The target is uL29c, a protein of the large ribosomal subunit, here from a eukaryote. The site is mostly helical, with a hydrophobic patch around a phenylalanine, several basic side chains nearby, and loop residues from both ends of the chain. The binder is a nanobody, and both chains are numbered sequentially, without an antibody numbering scheme.

Target sequence: MALPDIKEVRNLSLAEIQNEIVLIKRQLFDLQFKKATKQNVKTHLFKHTRHRLAQLKFVQHEYQINKLN

Starting nanobody: QVQLQESGGGLVQAGGSLRLSCAASGSISSIDAIGWYRQAPGKQRELVAAIFRDGETDYANSVKGRFTISRDNAANTVYLQMNSLKPEDTAVYYCNVGLLGRDFDFEFYWGQGTQVTVSS

All structures and outcomes here are computed estimates of the interface, and none has been checked by experiment. Each round makes one mutation in the parent sequence, meaning the best design up to that point.

## Round 1: F104G

What happens when F104G removes an aromatic side chain from CDR3? The variant scores level with the parent sequence and is not kept. The phenylalanine lies against target K25, L28, F29, Q32 and F46, whereas glycine only grazes target K25 and L53. So much contact is lost with so little effect that this patch seems to add little to predicted binding.

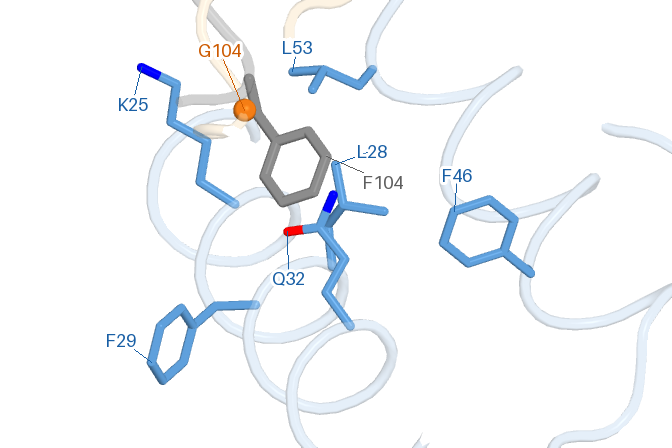
F104G beside target K25, L28, F29, Q32, F46 and L53, with the old side chain in gray, the new one in orange and target residues in blue. Here and below, any dashes link polar atoms that lie close in one sampled model; the text follows the consensus of the predictions, so the two can differ.

## Round 2: D54S

How does D54S, in CDR2, compare? It scores above the parent sequence and takes its place. Aspartate and serine both rest against target H51 and hydrogen-bond to it, so the contacts do not explain the gain. Possibly a small neutral hydroxyl makes the bond at a lower cost in shed water than a carboxylate does.

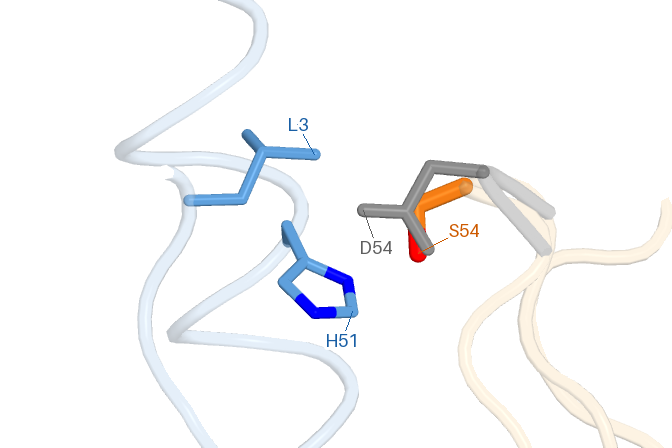
D54S with target L3 and H51.

## Round 3: F108L

What does F108L do in CDR3? The score falls far below that of the parent sequence, so F108 stays. Its ring sits against target K57, F58 and H61, and with leucine the complex cannot be modelled reliably. Leucine is also hydrophobic, which suggests that the flat aromatic shape matters among these neighbours.

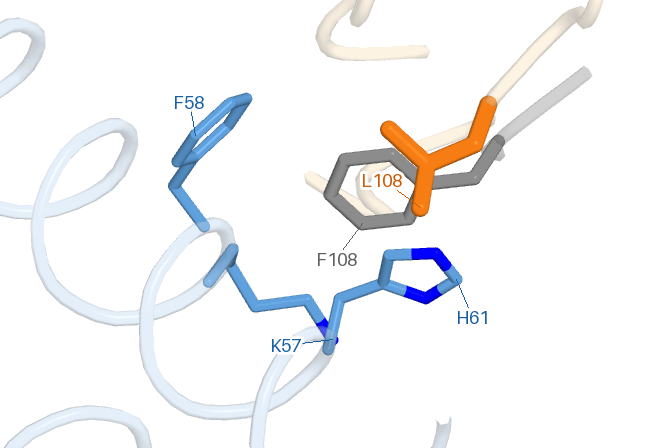
F108L with target K57, F58 and H61.

## Round 4: F104L

How does the same substitution fare elsewhere in CDR3, as F104L? It scores about the same as the parent sequence, which is retained. In the current model, phenylalanine touches target L28, F29 and Q32, and leucine keeps L28 and F29. Binder Q44 gains a hydrogen bond to the backbone of target N69, while binder S54 loses its bond to target H51. As with glycine, the ring appears dispensable here.

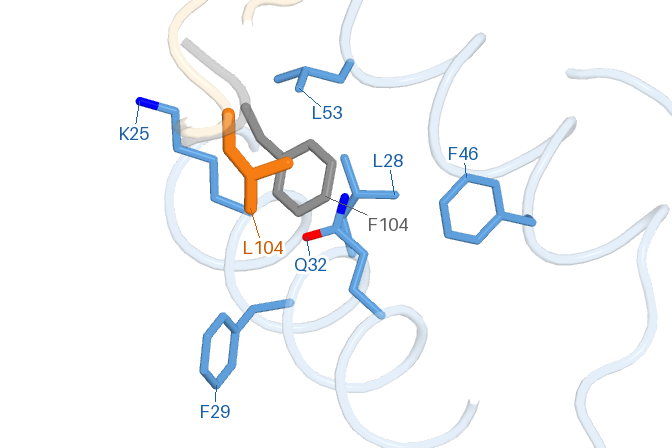
F104L with target K25, L28, F29, Q32, F46 and L53.

## Round 5: R53P

What follows from R53P in CDR2? This variant scores far below the parent sequence and is dropped. The arginine sits near target R50, a pairing of positive charges that looks unfavourable, yet with proline no dependable binding arrangement emerges. Proline may distort the loop, or the arginine may supply something its contacts do not reveal.

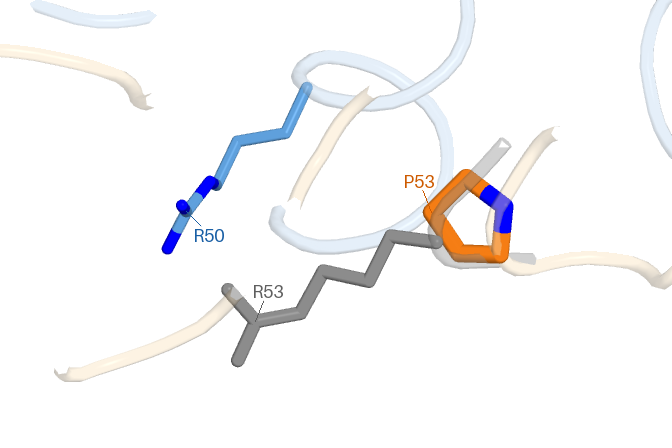
R53P with target R50.

## Round 6: L100Y

What is the effect of L100Y in CDR3? The score is essentially unchanged, and the parent sequence keeps leucine. Leucine leans on target R50. Tyrosine does too, while also hydrogen-bonding to that residue's backbone and reaching target L53. Binder Q44 again bonds to the backbone of target N69, but binder F106 loses touch with target L53. The tyrosine may partly be taking over surface that was already covered.

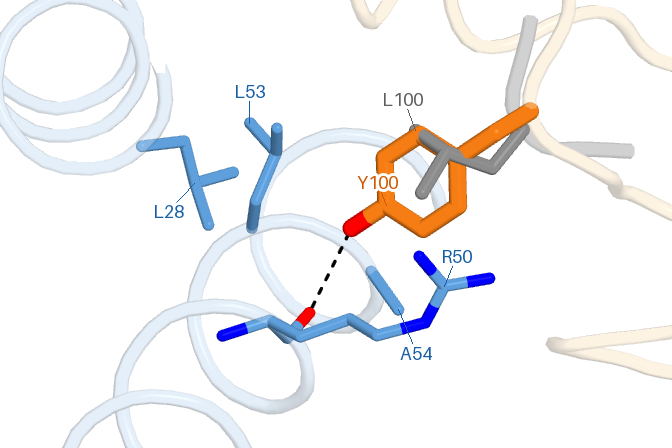
L100Y with target L28, R50, L53 and A54.

## Round 7: F104G

How does F104G behave now that the binder carries S54? It scores on a par with the parent sequence and is set aside. Contact with target L28, F29 and Q32 gives way to a faint brush with K25 and L53. Binder L100 now reaches target L28, perhaps making up some of the loss, and binder S54 loses its hydrogen bond to target H51.

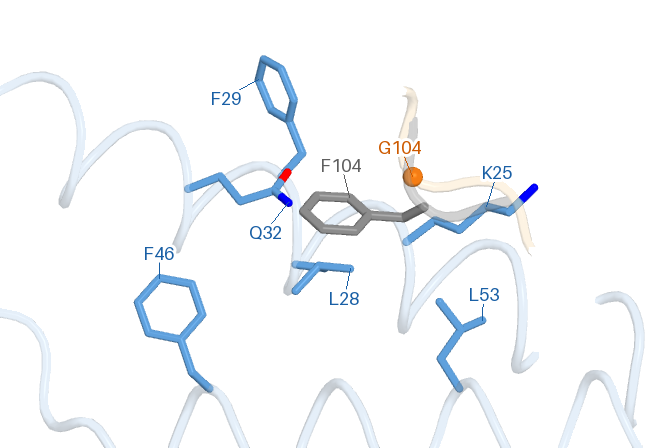
F104G with target K25, L28, F29, Q32, F46 and L53.

## Round 8: F108S

Where does F108S, a small polar replacement in CDR3, land? It scores below the parent sequence and is not carried forward. The ring spans target K57, F58 and H61, while serine hardly reaches H61. Binder N96 loses its hydrogen bond to target H61, and binder F106 leaves target L53 and A54. Binder L100 gains contact with target L53 and a backbone hydrogen bond to target R50.

The ring thus seems to hold neighbouring residues in place as well as making its own contacts. The contacts do not show why serine costs less than leucine.

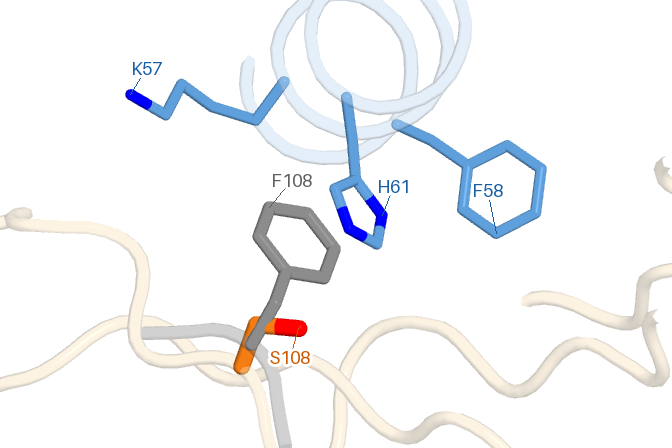
F108S with target K57, F58 and H61.

## Round 9: E56M

What comes of E56M in CDR2? Methionine scores below the parent sequence, so glutamate remains. The glutamate touches target I6 and H51 and hydrogen-bonds to H51, Q55 and the backbone of I6, although it lies near the negative charge of target D5. Methionine rests against D5 and H51 and makes none of these bonds. The polar network is probably worth more than relief from the repulsion.

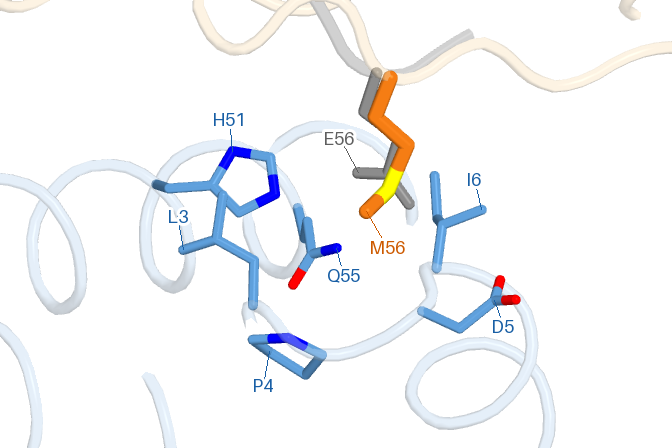
E56M with target L3, P4, D5, I6, H51 and Q55.

## Round 10: D58E

What does the extra methylene of D58E do in CDR2? It lifts the score above that of the parent sequence, and this variant becomes the parent. Both acids touch target I6 and form a salt bridge with target R10, but glutamate also lies along R10. Binder F104 regains contact with target F46. The longer side chain plausibly reaches the arginine more comfortably and covers more of it.

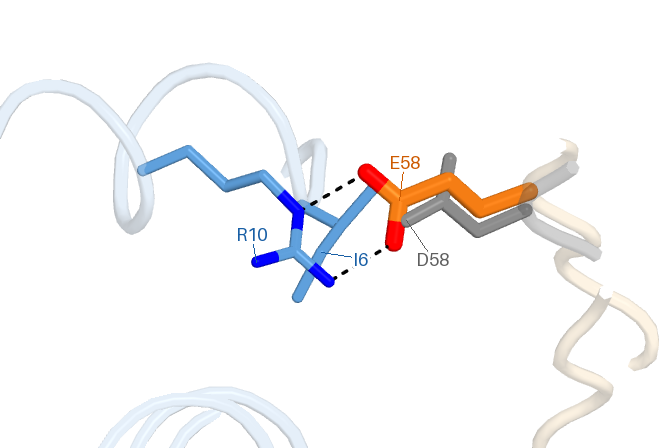
D58E with target I6 and R10.

## Round 11: D32R

How does the charge reversal D32R in CDR1 turn out? It scores far below the parent sequence and is discarded. Aspartate forms a salt bridge with target R50, and arginine puts a positive charge beside that residue instead. Binder R53 also moves away from target R50, and binder E58 no longer lies along target R10. Exchanging attraction for repulsion is the likely cause of the drop.

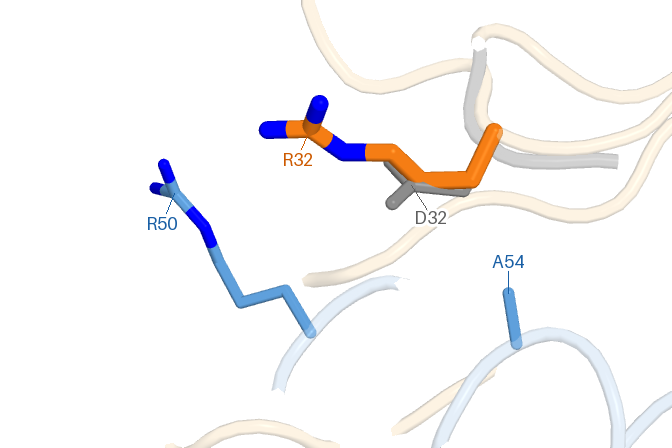
D32R with target R50 and A54.

## Round 12: E58L

What if E58L makes this CDR2 position hydrophobic? The result scores below the parent sequence, and glutamate is kept. Leucine preserves the contact with target I6 and adds one with target F58, but gives up both the packing and the salt bridge with target R10. Taken with the aspartate comparison, this suggests that the position needs a negative charge with enough reach.

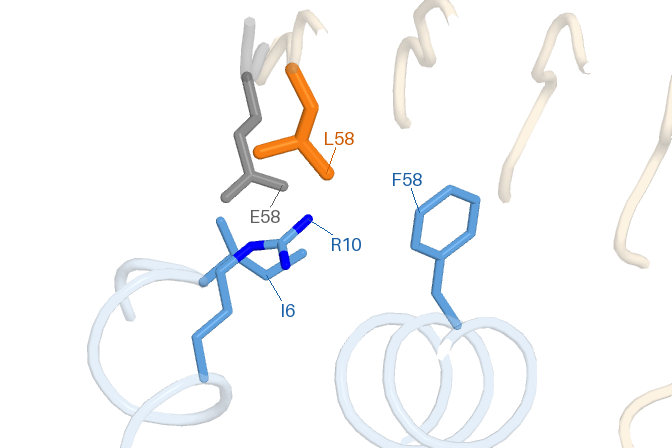
E58L with target I6, R10 and F58.

## Round 13: F106I

How does F106I, in CDR3, measure up? Isoleucine scores above the parent sequence and is carried forward. It touches the same target residues as phenylalanine, L53, A54 and K57, while binder R53 now settles against target R50. The compact, branched side chain may fit this stretch of helix better, though the contacts alone do not establish why.

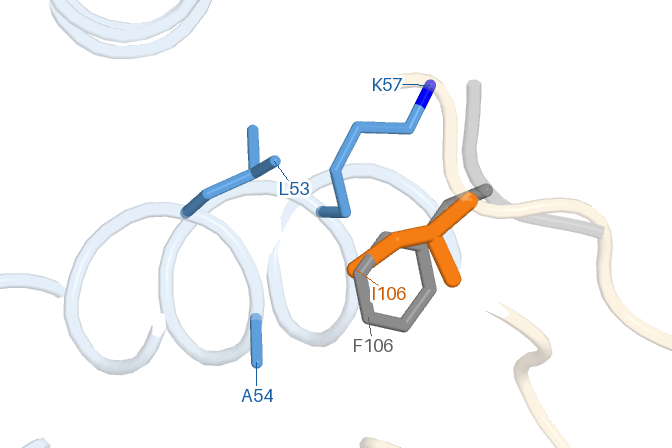
F106I with target L53, A54 and K57.

## Round 14: R53E

What happens when R53E reverses a charge in CDR2? The variant scores far below the parent sequence, which keeps its arginine. That arginine lies against target R50 despite their shared charge. Glutamate might be expected to form a salt bridge there, but it makes no lasting contact with the target. Binder F104 also loses target F46, and binder K64 comes near target K7, another positive charge. Opposite charges presumably help only if the loop brings them together.

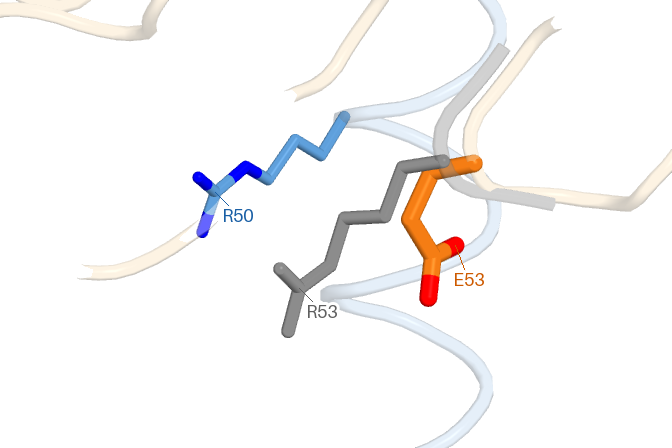
R53E with target R50.

## Round 15: A50S

How much difference does the added hydroxyl of A50S make in CDR2? It sends the score far below that of the parent sequence, so alanine stays. Both side chains touch target F58, and the only other change is that binder E58 moves away from the like-charged target E62. The contacts do not account for so large a drop. One possibility is that the hydroxyl is buried against the ring without a hydrogen-bonding partner.

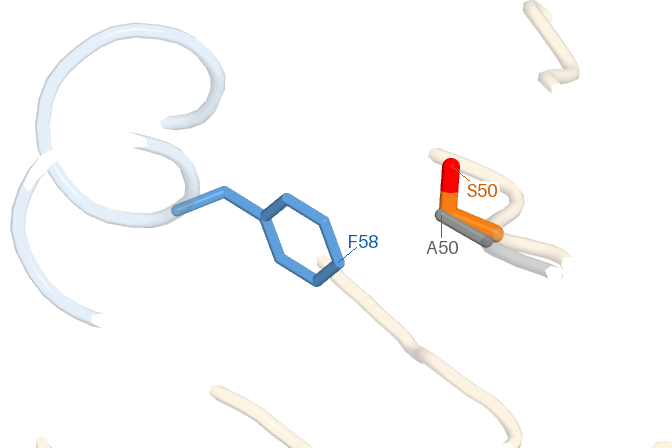
A50S with target F58.

## Round 16: N96R

What does N96R bring about at the base of CDR3? It scores far below the parent sequence and is not adopted. Asparagine hydrogen-bonds to target H61, whereas arginine lies against target F58 and H61 without that bond.

Several contacts appear elsewhere: binder A33 meets target F58, binder Y37 hydrogen-bonds to target E62, and binder D105 touches target K57. Binder F104 loses target F46, and binder E58 moves away from target E62. The added contacts do not compensate, perhaps because a long, charged side chain crowds the hydrophobic centre.

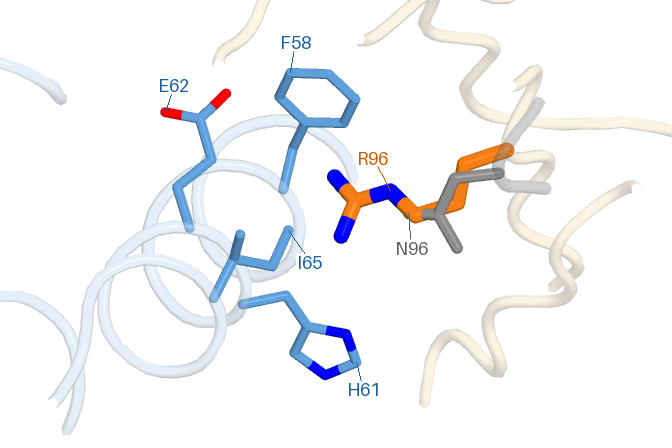
N96R with target F58, H61, E62 and I65.

## Round 17: A50E

How does A50E in CDR2 fare? Glutamate scores far below the parent sequence and is left behind. Alanine fits against target F58, but the variant yields no trustworthy model of the complex, so its contacts are unknown. Together with serine, it suggests that this spot tolerates neither added polarity nor a bulky charged group.

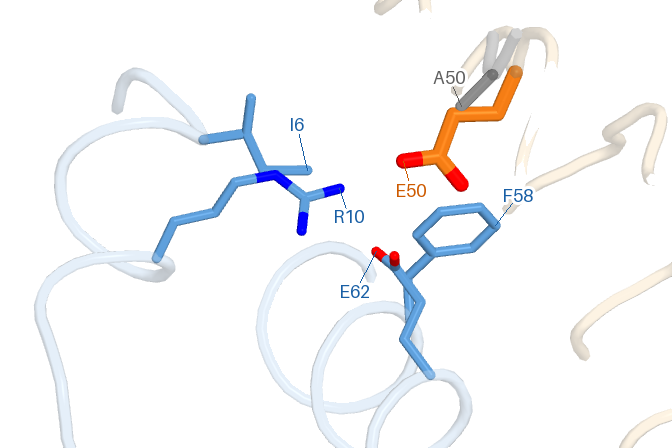
A50E laid onto the parent sequence's pose, with target I6, R10, F58 and E62.

## Round 18: R53G

What is the result of R53G, which removes this CDR2 side chain? The score ends up far below that of the parent sequence, and R53 is retained. Glycine loses the contact with target R50 and forms no persistent replacement, while binder F104 again loses target F46. Since proline, glutamate and glycine all cost heavily, the arginine probably contributes packing or loop shape that outweighs any repulsion.

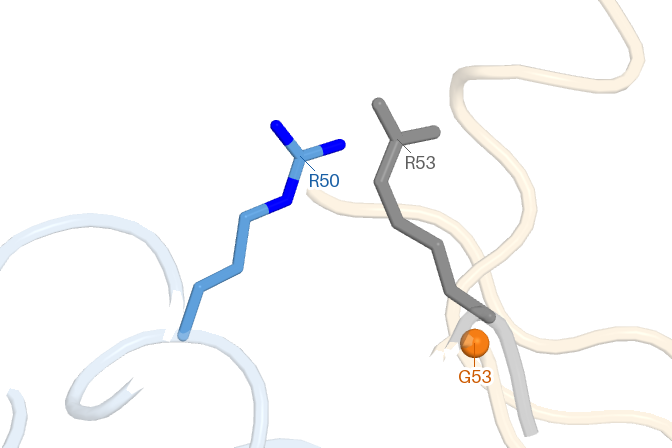
R53G with target R50.

## Round 19: F108L

How does F108L compare in a binder that now carries E58 and I106? It scores far below the parent sequence, which stays as it is. Phenylalanine still sits against target K57, F58 and H61, and leucine again leaves the binder without a reliable placement. The apparent need for this ring persists despite the gains elsewhere.

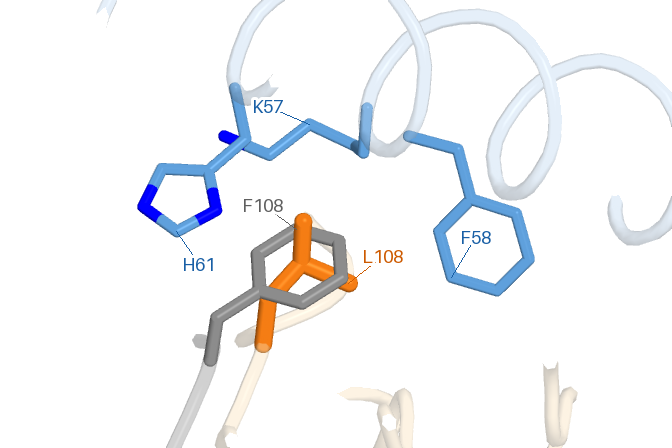
F108L with target K57, F58 and H61.

## What this target wants

The best design carries D54S/D58E/F106I. It scores far above the starting nanobody, and its predicted interface is of moderate confidence.

Final nanobody: QVQLQESGGGLVQAGGSLRLSCAASGSISSIDAIGWYRQAPGKQRELVAAIFRSGETEYANSVKGRFTISRDNAANTVYLQMNSLKPEDTAVYYCNVGLLGRDFDIEFYWGQGTQVTVSS

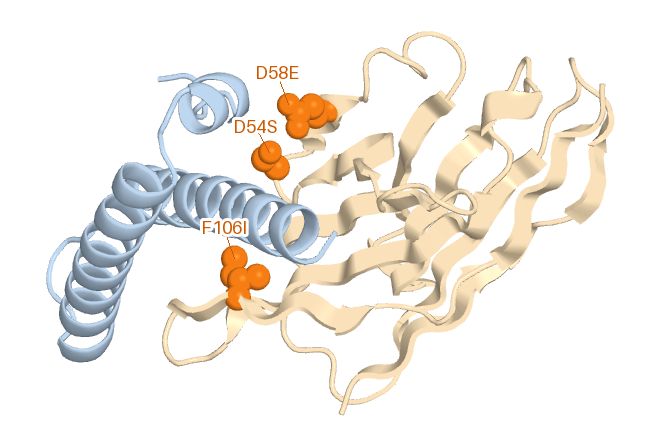
The whole final complex, with the target in pale blue, the binder in pale orange and the side chains that differ from the start as orange spheres.

The predictions favor a close, largely hydrophobic fit around target F58 and H61. On the binder, this means an aromatic ring at 108, a small nonpolar alanine at 50, and asparagine at 96 to hydrogen-bond with target H61. Isoleucine is preferred to phenylalanine at binder position 106, against target L53, A54 and K57. Binder Y37, L47, F52 and W110 also line this face in the model, though their importance is untested.

Around that centre, the predictions favor well-placed polar groups: binder D32 for target R50, binder E58 for target R10, and binder S54 for target H51. Binder E56 bonds to target H51, Q55 and the backbone of I6. Binder R53 is worth keeping even beside a like charge. There is more freedom at binder positions 100 and 104, where the mutations tried make little difference.

The changes to avoid, by these predictions, are removing the ring at binder position 108, putting a polar group at 50 or an arginine at 32 or 96, and trading the glutamates at 56 and 58 for hydrophobic side chains. The mutations that raise the score all keep their position's existing target partners and adjust the size, shape or charge of the side chain that meets them.